Student: The target is large ribosomal subunit protein bL28B from Streptomyces coelicolor: MSAHCMLTGARPGFGNRISHSHRRTSRRFDPNIQTKRYWLPSENRHVRLRLSTKGIRTVDSIGVEAAVARIRARGVRI

The starting antibody Fv, numbered sequentially along its heavy (HC) and light (LC) chains, is: VH: QVQLVQSGAEVKKPGASVKVSCKASGYTFEDSFINWVRQAPGQGLEWMGEIIIDINLTYYDEKFQGRVTMTRDTSISTAYMELSRLRSDDTAVYYCARAPFSKRYSMDYWGQGTTVTVSS VL: DIQMTQSPSFLSASVGDRVTITCRASQSILSYLAWYQQKPEKAPKRLIYKASILDSGVPSRFSGSGSGTEFTLTISSLQPEDFATYYCQQTLGVRLTFGQGTKLEIK

Predicted starting complex, target first:
């Protein structure tokens, strides 16, 4: 099972760098990955999403239906 | 108080690239999406793509895949859209628009627009 | 992919009229719909989000309704400043498509 945030791709326990450069990237790393349940009305079922704190903010902002569309566009099964 | 200020008008030849900037102020830039929307003369609005600012994650409309790049520099609260291999039908006004991190997702503040003219 | 179709494309009306603009989605978008107003040479302005919720500062003569595939924007008593082009946009999919627009002109 992947430990990535399904929406953002963030992984727990990894550092604050996603590139090999002399300059630090502006990417904020959130090491906490939580599994959160959401009701998905279009499919009449609950889904379990593995999300960072920033991932949870994003889902809460755009709504679960739009978030699932984006997760699937990244190739992640739900 | 929220404001998006875009770079000035550009005139380009076919085959060139253009990079439009969008400087944000009056809010926490990282707590937003920036969308890019264009409008050809006399035409409707066309969504080009979005960037999720704090994680630098982009989604592009398929018609622009391979030609568009959306970036940002959080140190100066600025988003960028670059469109390459320009052609005459890329002549349009290009807008940046904010979608906030809130349950009211959609484009609540818009830049003034940047006119890009591609002469054939 | 989610297509958005507005009708009518062009509407001529008088001050004081009630006008209705319709937006149809090619598949259900639940209530993931926004309405925008654009005046000539200006950026669009959001009027309504989540199909029916008025944005701050938008006059109460504007209202939105609908869910699923059919949505309406209504102006209950048209004012001179309301002559503009109106766009709907779906925000459910990854590709955030707009309707083609409805130009509202003074009769």

Tutor: All structures and binding effects here are computed, not measured.

Student: What do HC I55M, HC S102N and LC V94A do?

Tutor: HC Ile55 rests against target Thr8 and Lys54, HC Ser102 has a backbone hydrogen bond with target Ser61, and LC Val94 meets target Ala69 and Arg70. Predicted binding is improved, and this becomes the parent sequence. HC Met55 lies against target Lys54 and Gly55, HC Asn102 loses the bond, and LC Ala94 keeps target Arg70. Flexible methionine may fit better than branched isoleucine, though its effect is not isolated.

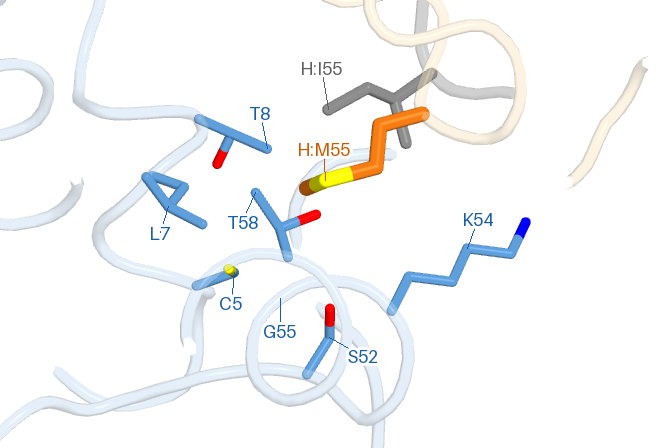
HC I55M, old side chain gray and new orange, with target residues including Thr8, Lys54 and Gly55 in blue. Each close-up shows one of several predicted models, with close polar atoms joined by dashes; only those that persist from model to model count as bonds in the text.

Student: What about HC P100N, HC F101E and LC T91F?

Tutor: HC Pro100 grazes target Ser61, HC Phe101 covers target Arg57 and Ser61, and LC Thr91 brushes target Ala66. The design scores far below the parent sequence and cannot be placed reliably. Losing proline's rigidity and an aromatic face may undermine CDR-H3.

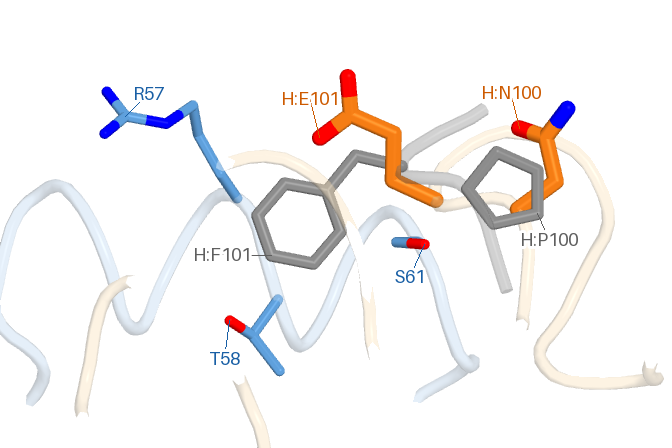
HC F101E and P100N with target Arg57, Thr58 and Ser61.

Student: And LC G93A, R95S and L96M, in CDR-L3?

Tutor: LC Gly93 skims target Ala69 and Arg70, LC Leu96 skims that arginine too, and LC Arg95 has no stable partner. The mutations are expected to enhance affinity and are carried forward. LC Ala93 and Leu92 gain backbone hydrogen bonds to target Arg70, while LC Ser95 and Met96 remain peripheral. Replacing glycine may steady the loop against the arginine.

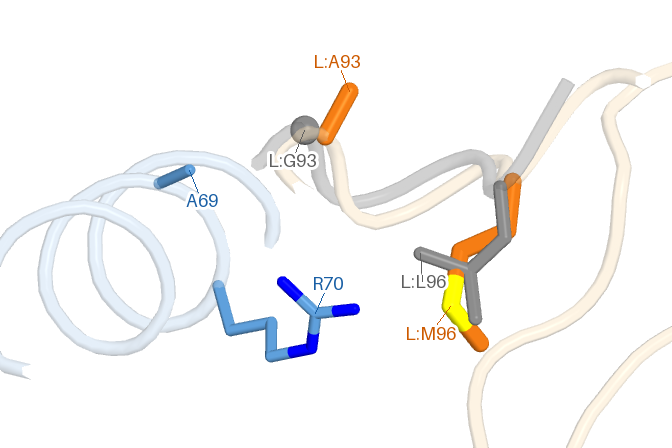
LC G93A and L96M with target Ala69 and Arg70.

Student: How do HC E30T, T58V and K103R fare?

Tutor: HC Glu30 brushes target Arg57, HC Thr58 has a backbone hydrogen bond to target Arg74, and HC Lys103 grazes target Asp60 and Ser61. The predicted effect is negative. HC Arg103 bonds to the backbone of target Asp60, but HC Val58 and Tyr59 lose their hold on target Arg74, suggesting an unfavorable shift of CDR-H2.

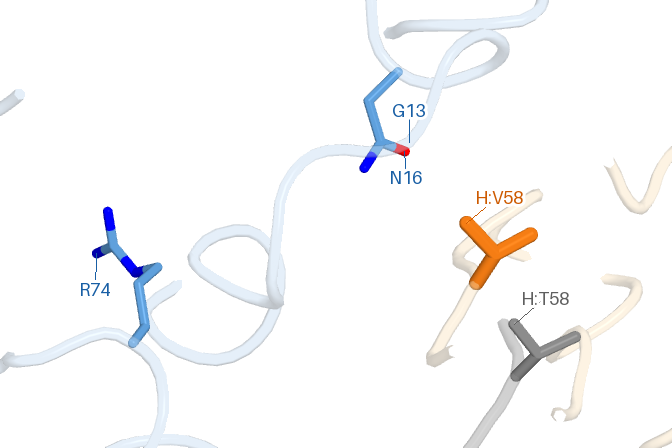
HC T58V with target Gly13, Asn16 and Arg74.

Student: Suppose HC T58V and K103R come with LC T91S instead?

Tutor: The HC residues start as before, and LC Thr91 lightly contacts target Ala66 and Arg70. Predicted binding is essentially unchanged, so the parent sequence stays. HC Val58 keeps the backbone bond to target Arg74, so valine itself need not break it.

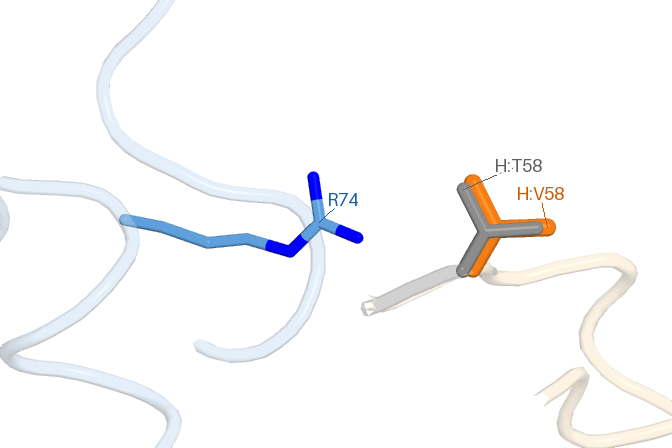
HC T58V with target Arg74.

Student: What happens with HC D31G, LC Y32H and LC L92D?

Tutor: HC Asp31 forms a salt bridge with target Arg57. LC Tyr32 and Leu92 lie against target Glu65 and Ala66, and hydrogen-bond to target Ile62 and Arg70, respectively. Predicted binding is greatly reduced, with no dependable geometry. Removing the salt bridge while putting an acid near target Glu65 may be responsible.

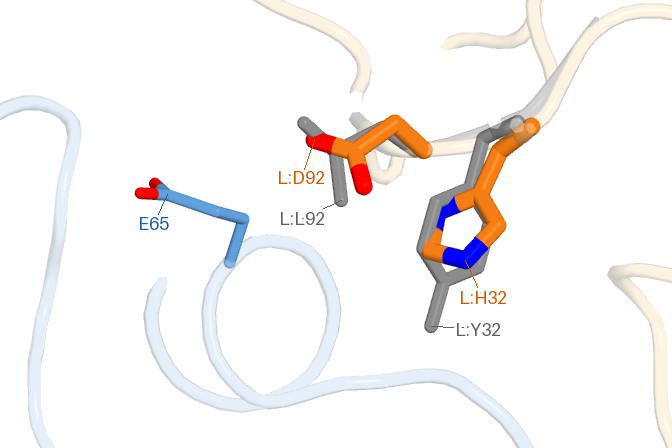
LC L92D and Y32H with target Glu65, the old binder overlaid on the new pose.

Student: What of HC D31M, HC Y105W and LC A93W?

Tutor: HC Asp31 pairs with target Arg57, HC Tyr105 touches target Ile62, and both HC Tyr105 and the LC Ala93 backbone hydrogen-bond to target Arg70. This design is expected to reduce affinity. HC Trp105 meets target Ile62 and Arg70, and LC Trp93 meets target Ala69, but the salt bridge and those hydrogen bonds disappear. Added bulk apparently does not repay the polar losses.

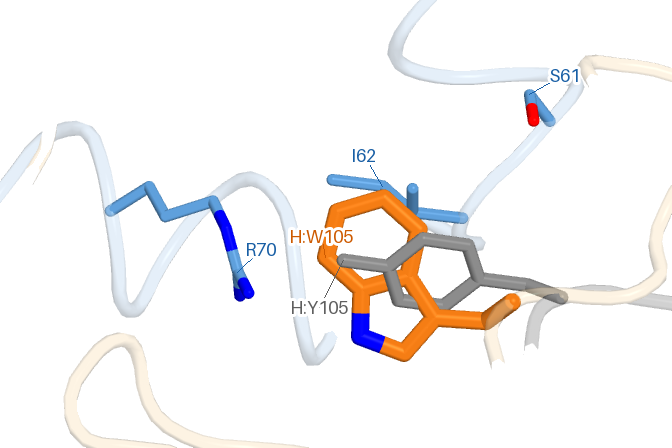
HC Y105W with target Ser61, Ile62 and Arg70.

Student: And HC M55L, HC Y59E and LC A94D?

Tutor: HC Met55 contacts target Leu7, Lys54 and Gly55. HC Tyr59 bonds to the target Leu7 backbone and leans on target Arg70 and Arg74, while LC Ala94 skims target Arg70 and Ala73. The predicted effect is strongly negative, and the placement is uncertain. Acids might seem suited to arginines, but probably cannot replace the ring's packing.

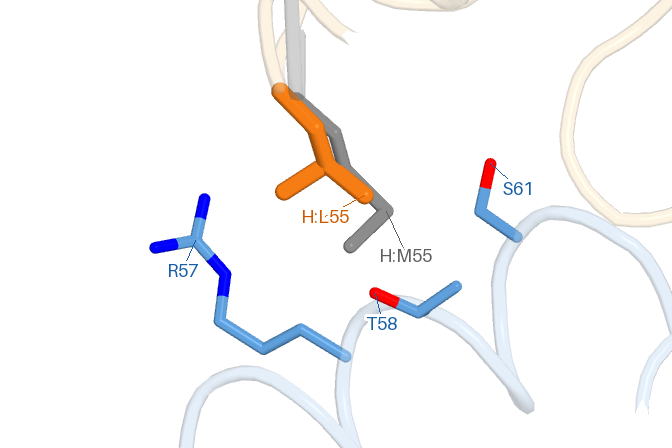
HC M55L with target Arg57, Thr58 and Ser61, the old binder overlaid on the new pose.

Student: What does HC Y59W do alone?

Tutor: HC Tyr59, in CDR-H2, has those same contacts with target Leu7, Arg70 and Arg74. The design scores above the parent sequence and replaces it. HC Trp59 packs against all three and hydrogen-bonds to the backbone of target Arg70 instead of Leu7. The broader indole likely covers the leucine and the arginines' long side chains better, while still offering a hydrogen-bond donor.

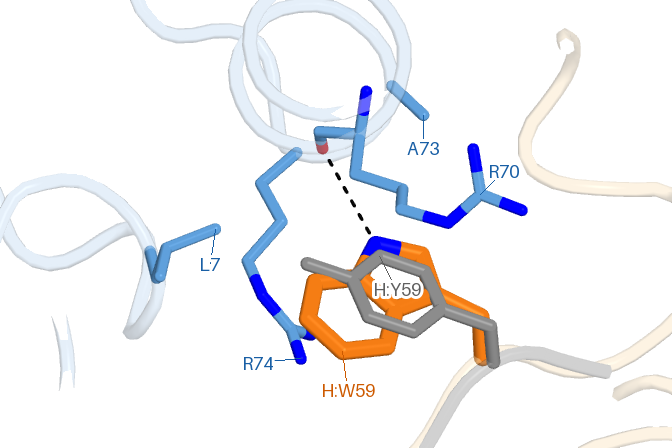
HC Y59W with target Leu7, Arg70, Ala73 and Arg74.

Student: How about HC M55I, HC R104K and LC I53N?

Tutor: HC Met55 spans target Leu7, Lys54 and Gly55, HC Arg104 grazes target Ser61 and Ile62, and LC Ile53 makes no lasting contact. Predicted binding is reduced. HC Ile55 retains only target Lys54, and HC Glu50 loses its salt bridge to target Arg70. This fits a preference for methionine's reach, although the other mutations may contribute.

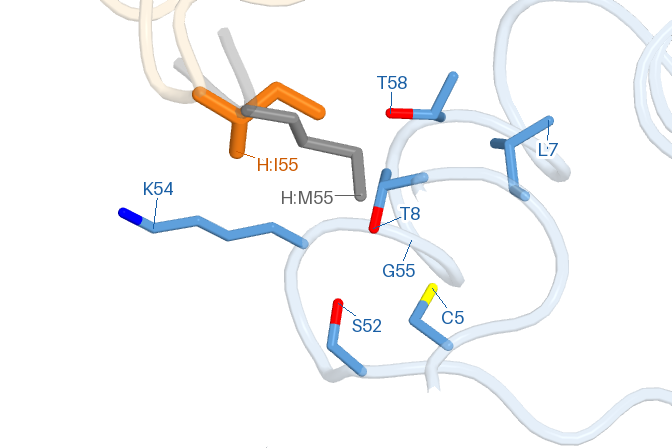
HC M55I with target residues including Leu7, Lys54 and Gly55.

Student: And HC K103R by itself?

Tutor: HC Lys103 has no consistent partner in this parent sequence. Predicted binding is about unchanged, and the mutation is not kept. HC Arg103 reaches the backbone of target Asp60, but a hydrogen bond at the rim may merely replace one with water.

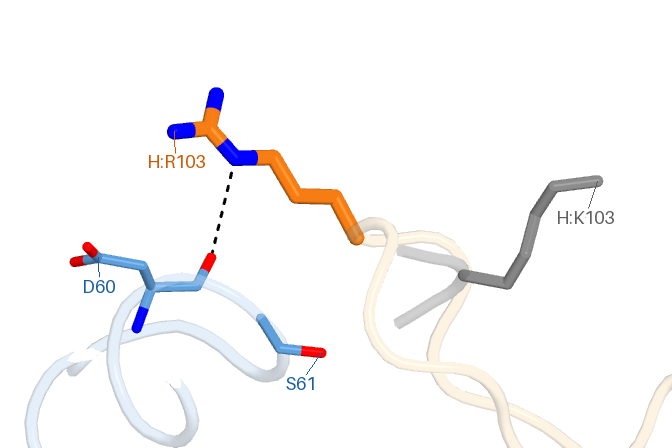
HC K103R with target Asp60 and Ser61.

Student: What follows from HC L57K?

Tutor: HC Leu57 sits against target Leu7 and Thr8. The mutation is expected to reduce affinity. HC Lys57 keeps target Thr8 but gives up Leu7 and brings its positive charge close to target Arg74. Repulsion and poorer hydrophobic packing are the likely costs.

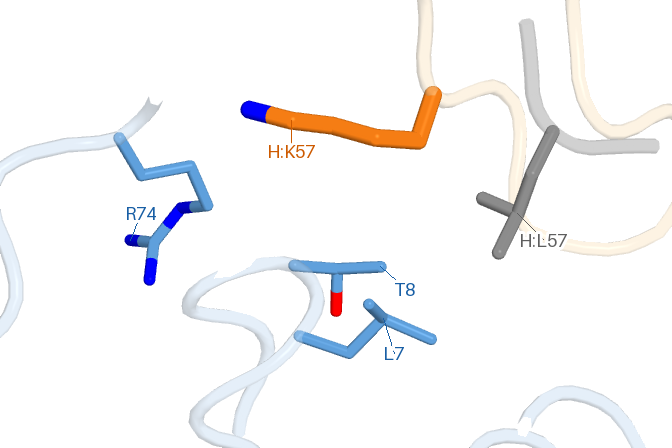
HC L57K with target Leu7, Thr8 and Arg74.

Student: What about HC I52Q, HC D54E and LC L92D?

Tutor: HC Ile52 brushes target Thr58, HC Asp54 holds target Lys54 and pairs with target Arg57, and LC Leu92 engages target Glu65, Ala66 and Arg70. The design scores far below the parent sequence, without a trustworthy pose to explain why. The longer HC acid may fit poorly, and target Glu65 may repel LC Asp92.

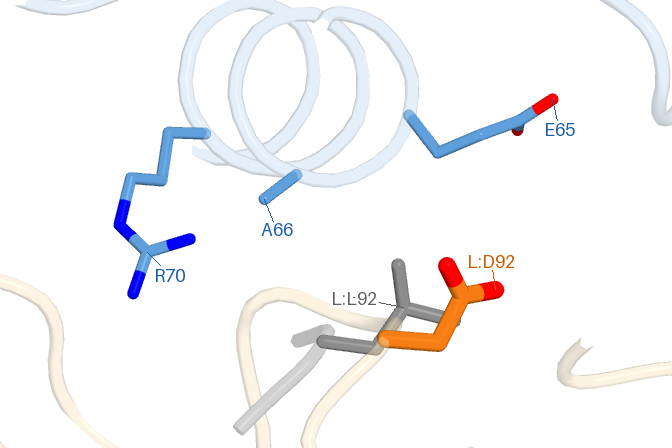
LC L92D with target Glu65, Ala66 and Arg70.

Student: How do LC Y32D, A93E and M96Q fare?

Tutor: LC Tyr32 bonds to the target Ile62 backbone and covers target Glu65 and Ala66. LC Ala93 bonds to target Arg70, which LC Met96 only skims. Predicted binding is sharply reduced. Those hydrogen bonds vanish, and LC Asp32 just grazes target Ala66. A short acid is plausibly a poor substitute for a ring beside target Glu65.

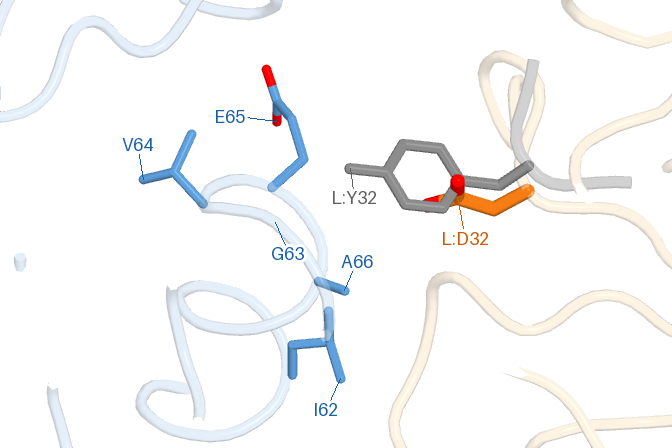
LC Y32D with target residues Ile62 through Ala66.

Student: And HC M55N, HC F101K and LC Y32F?

Tutor: HC Met55 touches target Leu7, Lys54 and Gly55; HC Phe101, target Arg57 and Ser61; and LC Tyr32, target Ile62, Glu65 and Ala66. The predicted effect is strongly negative. HC Asn55 trades its packing for a backbone bond to target Arg11, and LC Phe32, lacking the hydroxyl, loses the bond to target Ile62. HC Lys101 gains a backbone bond with target Ser61 but sits near target Arg57, which loses its salt bridge to HC Asp31. Repulsion may compound the lost packing.

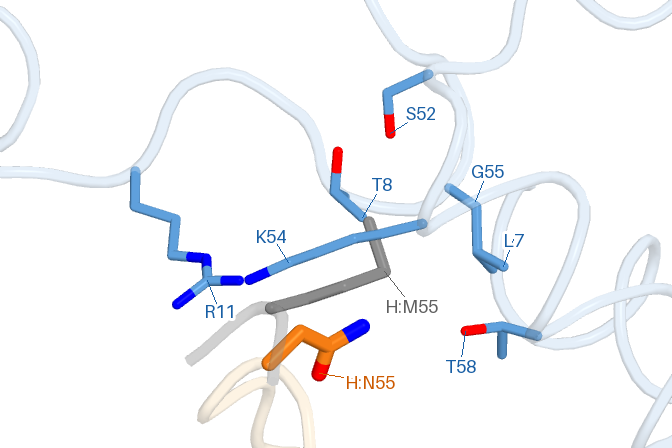
HC M55N with target residues including Leu7, Arg11, Lys54 and Gly55.

Student: What do HC D54Q, T58Q and W59Q do?

Tutor: HC Asp54 engages target Lys54 and Arg57, HC Thr58 bonds to target Arg74, and HC Trp59 covers target Leu7, Arg70 and Arg74. The mutations are expected to reduce affinity greatly, and no reliable arrangement emerges. Removing both a salt bridge and a large ring probably leaves CDR-H2 poorly anchored.

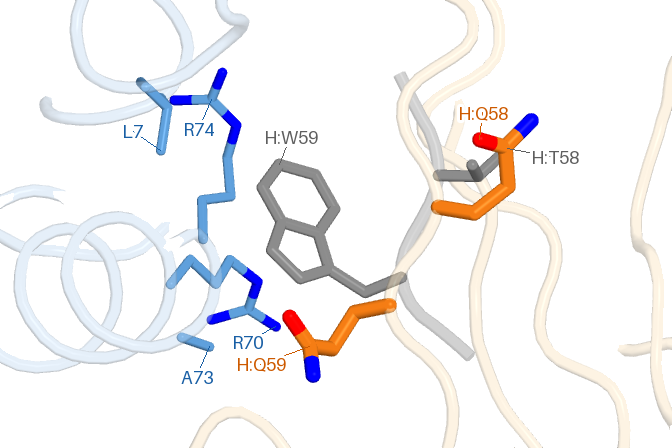
HC W59Q and T58Q with target Leu7, Arg70, Ala73 and Arg74.

Student: Which design is best overall?

Tutor: The one carrying HC I55M, Y59W and S102N with LC G93A, V94A, R95S and L96M. It scores far above the start, with a moderately confident predicted interface: VH: QVQLVQSGAEVKKPGASVKVSCKASGYTFEDSFINWVRQAPGQGLEWMGEIIIDMNLTWYDEKFQGRVTMTRDTSISTAYMELSRLRSDDTAVYYCARAPFNKRYSMDYWGQGTTVTVSS VL: DIQMTQSPSFLSASVGDRVTITCRASQSILSYLAWYQQKPEKAPKRLIYKASILDSGVPSRFSGSGSGTEFTLTISSLQPEDFATYYCQQTLAASMTFGQGTKLEIK

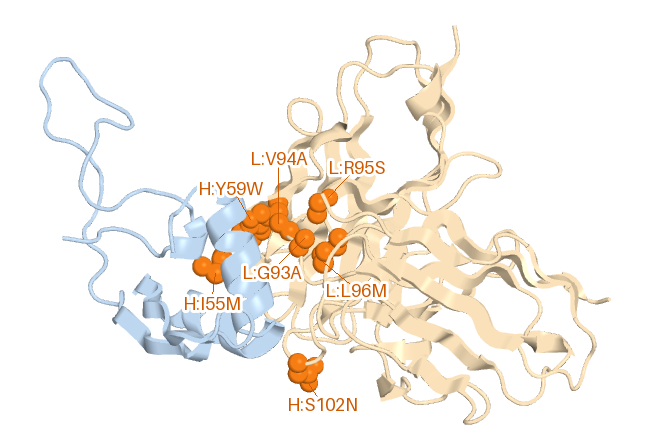
The final complex, target pale blue and binder pale orange, with side chains that differ from the start as orange spheres.

Student: What does this target want from a binder?

Tutor: The predictions favor hydrophobic side chains around target Leu7: HC Met55, Leu57 and Trp59, the last also covering target Arg70 and Arg74. They favor keeping HC Asp31 and Asp54 as acids facing target Arg57, with aromatic HC Phe101 alongside. Target Arg70 is held by HC Glu50, HC Tyr105 and the CDR-L3 backbone, with small residues at LC 93 and 94, while LC Tyr32 and Leu92 cover target Glu65 and Ala66.

They disfavor positive charge at HC 57 or 101, acids at LC 32 or 92, and trading interface rings for polar side chains. Of these preferences, only those at HC 57 and 59 rest on single mutations; the rest are inferred from combined mutations and modelled contacts.